The target was a PRD domain-containing protein from Lactobacillales.

Target sequence: MKIIKRINNNVVLSKEDEVEVILMGKGIGFQTKPGDPIPAERIEKKYYPEDDLTVEHMSKVMTKADEKQMAVIYEIVRLFRDSVGTDFNPNVYFTLMDHILFAISRQKQEIVLTNPMHWEIKKIYAKEYAVSVQAVELIRKELYPDFSQEEAAFITLHFVNAQIEKSANQSAYEHTELTNNILRIVKYSMNIEFDENSSYFQRFVTHIRYYLIRQSQEKEEPVLANPMIALAFSSYPKEKETADSIKEYLFEQKGWHVNDMELMYLILHIGNLAAHSKLT

Starting minibinder: MSRDSREKREVIDRLYNSDDPIEAGVGAYLRHFHYVEFGDAGPGDIKFPEETQKRILRRMVRVVQAVKELYPGRYPWSLSAEELREVLERVR

This is the structural model for those sequences.
Amino acid sequence: MKIIKRINNNVVLSKEDEVEVILMGKGIGFQTKPGDPIPAERIEKKYYPEDDLTVEHMSKVMTKADEKQMAVIYEIVRLFRDSVGTDFNPNVYFTLMDHILFAISRQKQEIVLTNPMHWEIKKIYAKEYAVSVQAVELIRKELYPDFSQEEAAFITLHFVNAQIEKSANQSAYEHTELTNNILRIVKYSMNIEFDENSSYFQRFVTHIRYYLIRQSQEKEEPVLANPMIALAFSSYPKEKETADSIKEYLFEQKGWHVNDMELMYLILHIGNLAAHSKLT
Amino acid sequence: MSRDSREKREVIDRLYNSDDPIEAGVGAYLRHFHYVEFGDAGPGDIKFPEETQKRILRRMVRVVQAVKELYPGRYPWSLSAEELREVLERVR
């Protein structure tokens, strides 16, 4: 592949088999010109824009940033990729760049925005939030010493959105609200206090996140053996009642129908939470 | 996984790999109940002839009942490996 346009030191526009592609990699654009070959070992990510307007918009966003700003944002994206270990939409580089540069500009004018769900985001997306705190420290060190810790919640949502991805019709904010309300249903129906540091709490939150992504994508349900469903439903009536409340909530909010296999999974998770939580 | 969780998985896998289809079925459903702890992909496809499935289910009802009797307020998936062995011996 050859360079069509150098966007910055870490981002270039190229063409692969008649399709425009944005290539990302540390130093991939350094000291390059249009027509230069691109070393394959420098290509860390490929992004195939949906149309030419997307390419032009991304190019305009990227040309506003200086090389140090771009390098810091690229390093933040690498931190998330290396630490979270999941696939995500590489478009997050552009959305995060735009957000952080605008946030710095606002904060130089002494305008600090806060996320009203900051505590819920920290609790639900604890792994991503921990990396976002590191990202804030890197921005403070390299770009803007007074950069607000309130931005950790916003940065977290950018990476959660990138994991939801493929469809732009669901947002990390909406999934945060759904998950938080599911946690409240479990808390009050089971009369428990969560141990948010326990693996059982973290696995339940992860299961809910996975379920919400699957439902947003309308994926087919797996075919599973049914006799254990009836056993679980008859044997764990309190957990079943709680799972039914979650089913009713999701139908009311999204029109989703939780099938009996997912209800059994909810019973198992709720039971594990109850076994490893304090009664209230 | 903890040491106890590995021991519990070994107990369950012995049943799951049994030549006795009732034991294999009980093992499959106990793996299913423990999928949270074991980090497995979920229950998978479990297919037995109808009469075998009825016998497996009756044995699993006895397992759940034994847990309620021996460990009131506990779940099959919250037992230690030793506690699970005790339940399985009781329902043999």
């Amino acid at each position: 592949m050859k360079i069509i346009k150098r966007i910055n030191n870490n981002v270039v526009l190229s063409k692969e088999d008649e399709v425009e592609v944005i290539l990302m990699g540390k130093g991939i654009g350094f000291q390059t010109k249009p027509g230069d070959p691109i070393p394959a070992e420098r290509i860390e990510k490929k992004y195939y824009p949906e149309d030419d307007l997307t390419v032009e918009h991304m190019s305009k966003v990227m040309t506003k940033a200086d090389e140090k700003q771009m390098a810091v944002i690229y390093e933040i994206v690498r931190l998330f990729r290396d630490s979270v270990g999941t696939d995500f939409n590489p478009n997050v580089y552009f959305t995060l760049m735009d957000h952080i540069l605008f946030a710095i500009s606002r904060q130089k004018q002494e305008i600090v925005l806060t996320n009203p769900m900051h505590w819920e985001i920290k609790k639900i997306y604890a792994k991503e939030y921990a990396v976002s705190v590191q990202a804030v420290e890197l921005i403070r060190k390299e770009l803007y010493p007074d950069f607000s810790q309130e931005e950790a919640a916003f940065i977290t949502l950018h990476f959660v959105n990138a994991q939801i991805e493929k469809s732009a019709n669901q947002s990390a904010y909406e999934h945060t609200e759904l998950t938080n309300n599911i946690l409240r249903i479990v808390k009050y129906s089971m009369n428990i206090e969560f141990d948010e540091n326990s693996s059982y709490f973290q696995r339940f939150v992860t299961h809910i996140r996975y379920y919400l992504i699957r439902q947003s994508q309308e994926k087919e349900e797996p075919v599973l053996a049914n006799p254990m469903i009836a056993l679980a439903f008859s044997s764990y009536p309190k957990e079943k009642e709680t799972a039914d409340s979650i089913k009713e909530y999701l139908f009311e909010q999204k029109g989703w129908h939780v099938n009996d296999m997912e209800l059994m999974y909810l019973i198992l998770h709720i039971g594990n939470l109850a076994a490893h939580s304090k009664l209230t | 996984m903890s040491r106890d969780s590995r021991e519990k998985r070994e107990v369950i896998d012995r049943l799951y790999n049994s030549d006795d289809p009732i034991e294999a079925g009980v093992g499959a459903y106990l793996r299913h109940f423990h999928y949270v702890e074991f980090g497995d992909a979920g229950p998978g496809d479990i297919k037995f002839p109808e009469e075998t499935q009825k016998r497996i289910l009756r044995r699993m009802v006895r397992v759940v009942q034994a847990v309620k009797e021996l460990y009131p307020g506990r779940y099959p998936w919250s037992l230690s490996a030793e506690e699970l062995r005790e339940v399985l011996e009781r329902v043999r």

All structures and binding changes here came from a prediction model's assessment of each variant's interface, and none were measured.

The first trial combined Y29Q and M60L, and predicted affinity was lower. Tyr29, in the binder's second helix, had rested against target Met228, while Met60, in the third, grazed Met228 and Leu231. Polar glutamine may be a poor partner for methionine, but the variant could not be placed reliably.

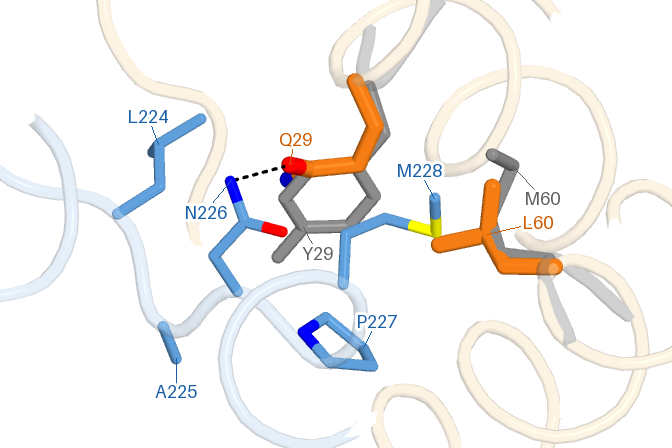
Y29Q and M60L, with old side chains gray, new ones orange, and target residues including Pro227 and Met228 blue. Only one of the repeated predictions is pictured each time, with dashes for its possible hydrogen bonds; the text counts only contacts that most of the models share.

G42L with V64Y was also disfavored by the calculation. The binder's loop residue Gly42 had skimmed target Tyr265, and Val64, in the third helix, had met Leu231. Both replacements added bulk, so crowding was plausible, though the new arrangement was uncertain.

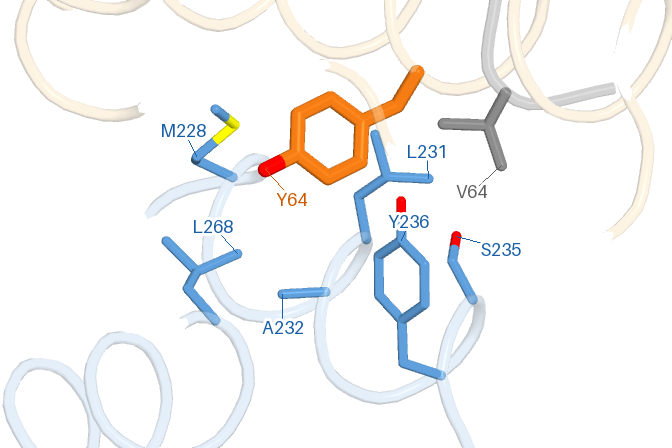
V64Y with target Leu231, Ala232 and Ser235.

Pairing E37W with K68L was predicted to destabilize the complex. Binder Glu37, in the second helix, had made a backbone hydrogen bond to target Arg203, and Lys68, in the third, had bonded to the backbone of Ser235. No dependable pose emerged, but leucine's side chain cannot form such a bond.

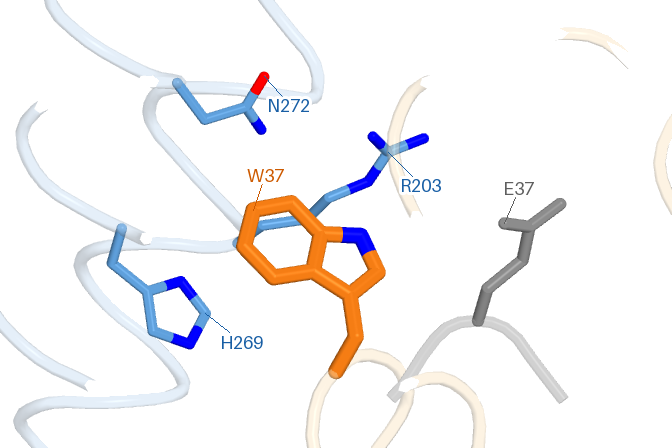
E37W with target Arg203, His269 and Asn272.

H32F and F33W, neighbors in the second helix, gave a far higher predicted affinity, and this variant became the parent sequence. Phe32 kept histidine's contact with target Met264 and added Tyr265. Where Phe33 had touched target Met228 and Leu268, Trp33 spanned Leu231, Ala232, Tyr236, Met264 and Leu268. The larger ring probably filled this hydrophobic patch better, although the substitutions were not tested separately.

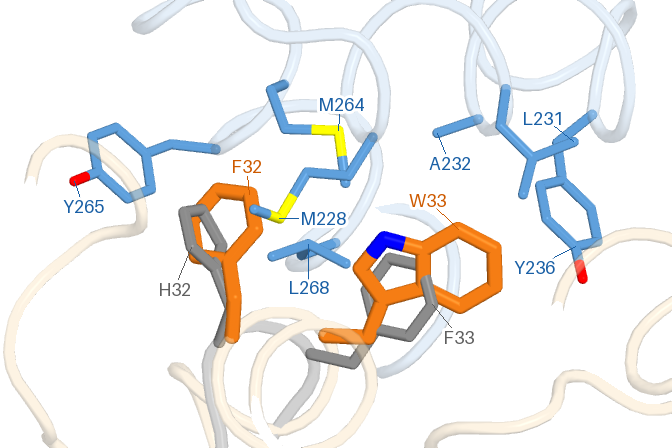
H32F and F33W with target Leu231, Tyr236, Met264, Tyr265 and Leu268.

Against that parent sequence, W33M with K68Q was far inferior by the score, and its placement was unclear. Binder Lys68 had only brushed target Ser235, so the likelier cost was exchanging tryptophan's broad, rigid ring for a slender, flexible methionine.

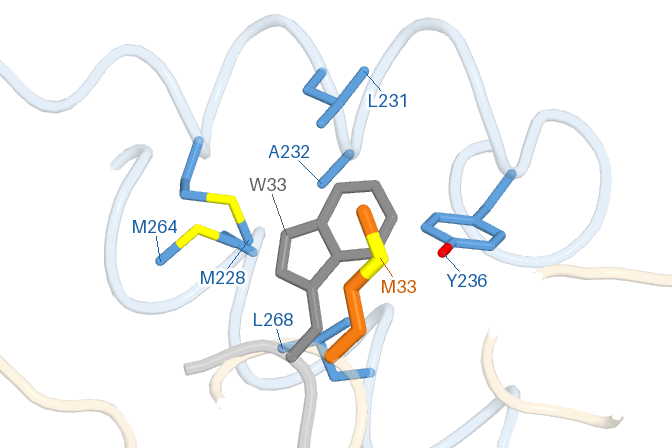
W33M with target Leu231, Tyr236 and Leu268.

The calculation was next applied to G44H with W77Q, both in binder loops, and strongly disfavored them. Gly44 had lacked a consistent partner, whereas Trp77 had lain against target Tyr236, Ile267, Leu268 and Gly271. The new contacts were unresolved, but glutamine would presumably cover that largely nonpolar surface poorly.

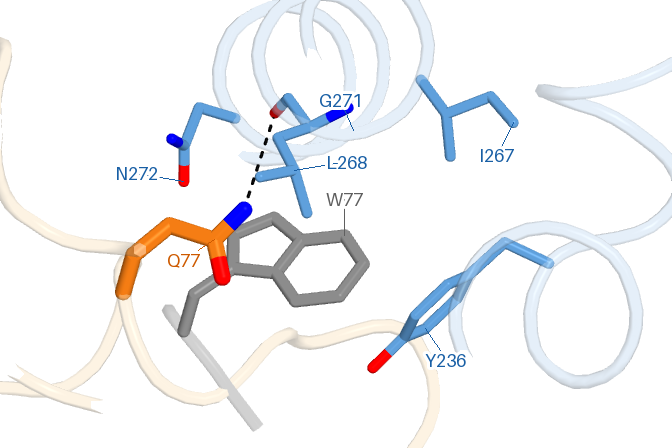
W77Q with target Tyr236, Ile267, Leu268 and Gly271.

With K68E and Y75S, predicted affinity was much lower, and the model found no convincing arrangement. The binder's loop residue Tyr75 had contacted target Tyr236, Gly271, Ala274 and Ala275 while hydrogen bonding to Glu239. Serine retains a hydroxyl but lacks the ring and its reach. Reversing the charge at binder position 68 may also have contributed.

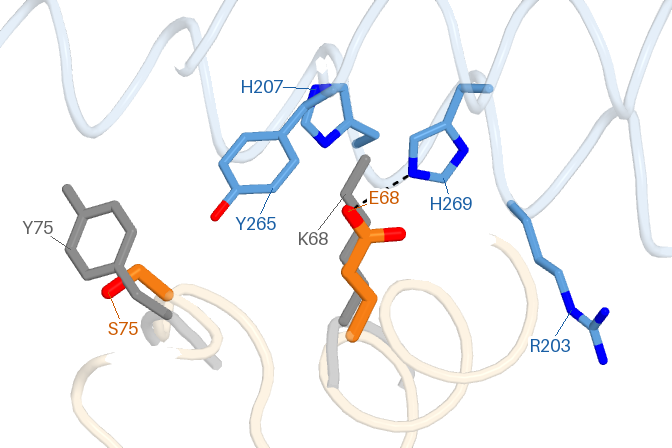
Y75S and K68E with target Arg203, His207, Tyr265 and His269.

W33F with I46P was predicted to destabilize the complex severely. The restored phenylalanine touched target Met228, Tyr236 and Leu268 but gave up tryptophan's contacts with Leu231, Ala232 and Met264. This suggested that ring size mattered. Binder position 46 had no regular target partner before or after, although proline could have altered its loop.

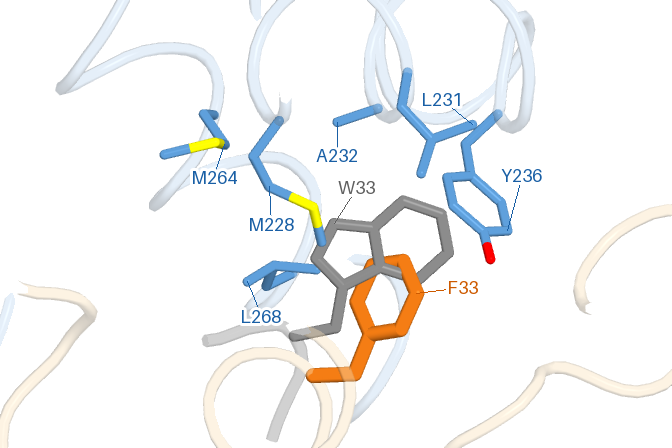
W33F with target Met228, Leu231, Ala232, Tyr236 and Leu268.

A trial of F32G and W77G proved far inferior by the score and yielded no trustworthy pose. It removed the binder rings that had covered target Met264 and Tyr265 at one site and the surface around Leu268 and Gly271 at another. Glycine may also have loosened the second helix.

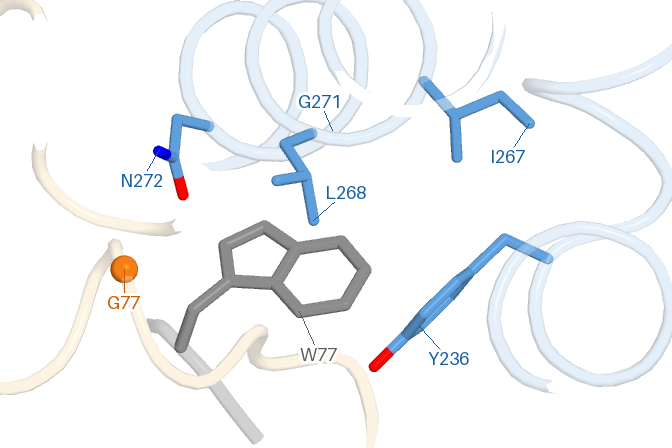
W77G with target Tyr236, Leu268 and Gly271.

F32E with V61I was favored by the calculation, and both joined Trp33 in the parent sequence. Glu32 traded phenylalanine's packing for hydrogen bonds to target Asn226 and Tyr265, whose amide and hydroxyl groups suit a carboxylate. In the third helix, Ile61 settled against target Leu231, which the smaller valine had scarcely reached. Binder Tyr29 also gained contact with target Pro227, and binder Tyr35 with Trp119. Either substitution, or both, could have supplied the gain.

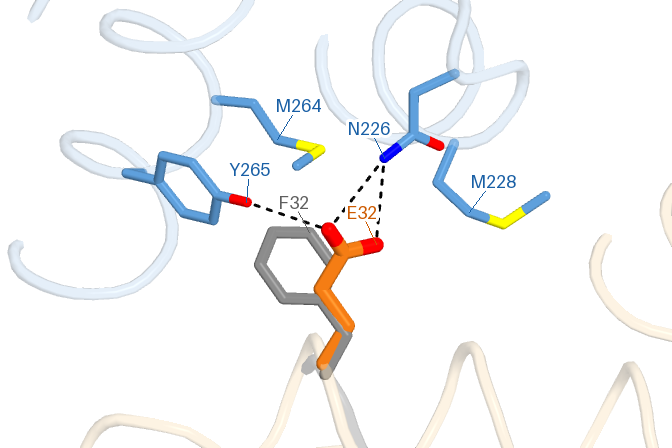
F32E with target Asn226, Met228, Met264 and Tyr265.

Introducing Y29T and E37M left predicted affinity much lower. Binder Tyr29 had covered target Pro227 and Met228, which a short threonine would probably struggle to do. The bond from binder Glu37 to target Arg203 involved the backbone, and without a reliable structure, methionine's effect remained unexplained.

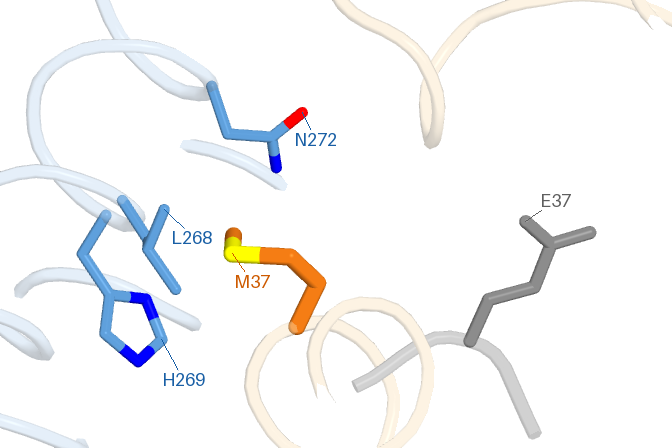
E37M with target Leu268, His269 and Asn272.

Y35W with P76M was inferior by the score. In the second helix, Tyr35 had touched target Trp119, Glu120, Tyr265 and Leu268 and hydrogen bonded to His269. Tryptophan, bulkier and lacking the hydroxyl, kept only Glu120 and Tyr265. In the loop, Met76 made only glancing contact with target Tyr236, where proline had nestled. The binder also shifted and lost backbone hydrogen bonds to target Arg203 and Trp119, suggesting a disturbance beyond the substituted sites.

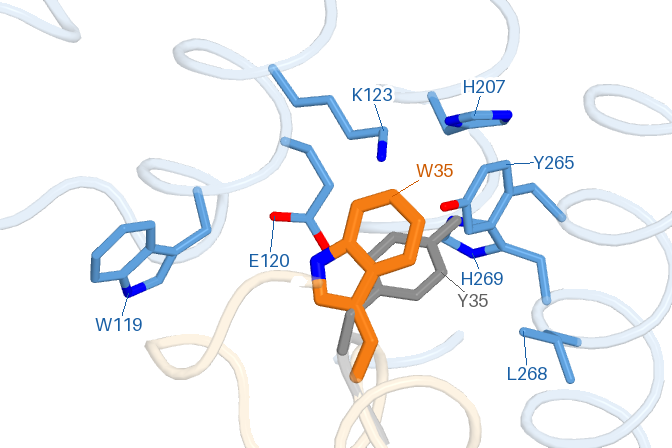
Y35W with target Trp119, Glu120, Tyr265 and His269.

The combination of W33L and I61W was heavily disfavored by the calculation, leaving the binding geometry in doubt. Leucine may have underfilled the patch that Trp33 had occupied among target Met228, Leu231, Ala232, Tyr236 and Leu268. Tryptophan at binder position 61 may have been too large for isoleucine's place against Leu231.

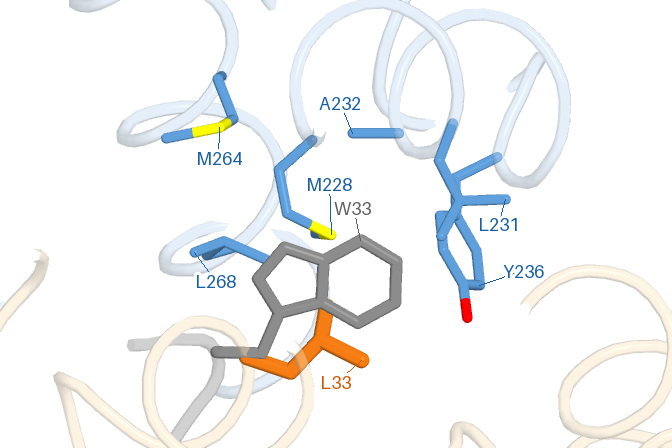
W33L with target Met228, Leu231, Tyr236 and Leu268.

Y29M and D40S together were predicted to destabilize the complex greatly. Met29 retained target Met228 but lost Pro227, and binder Glu32 lost its hydrogen bond to Asn226. In the loop, Ser40 removed a negative charge near target Glu150 but found no lasting partner. Any relief from repulsion was apparently outweighed.

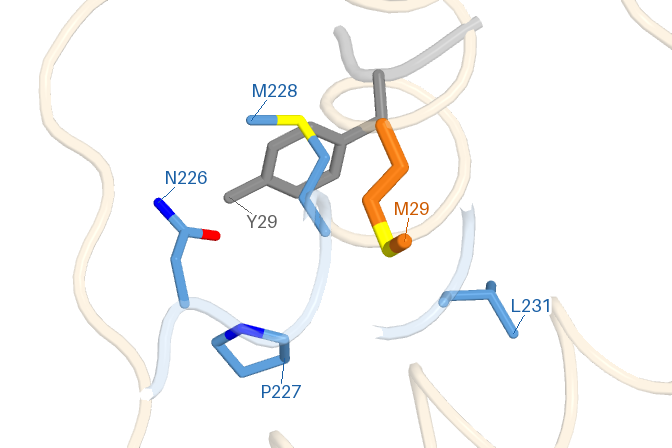
Y29M with target Asn226, Pro227 and Met228.

The best design overall carried H32E, F33W and V61I relative to the start, with a confidently modelled interface and far higher predicted affinity.

Its sequence: MSRDSREKREVIDRLYNSDDPIEAGVGAYLREWHYVEFGDAGPGDIKFPEETQKRILRRMIRVVQAVKELYPGRYPWSLSAEELREVLERVR

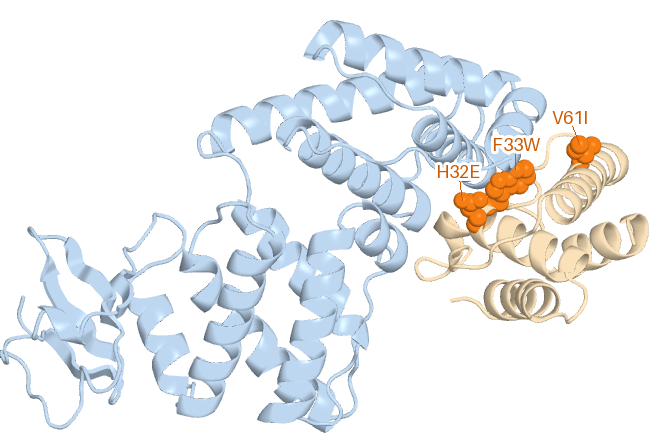
The whole complex, with the target pale blue, the binder pale orange, and side chains that differ from the start as orange spheres.

The predictions favored a binder that covered the target's hydrophobic helical surface with broad aromatic rings: Trp33 among target Leu231, Tyr236 and Leu268, Trp77 beside Gly271, and Tyr29 over Pro227 and Met228. Tyrosine appeared to suit binder positions 35 and 75, where it combined packing with hydrogen bonds to target His269 and Glu239, respectively. Around these, the preferred design offered a hydrogen bond acceptor at position 32 for target Asn226 and Tyr265, and modest aliphatic side chains at 57, 61 and 64 against target Leu231.

The calculation disfavored variants that shrank the binder's rings at 29, 33, 75 or 77, enlarged the one at 35, or put bulky aromatics at 61 or 64. Because every trial changed two residues, each of these single-position preferences remained an inference.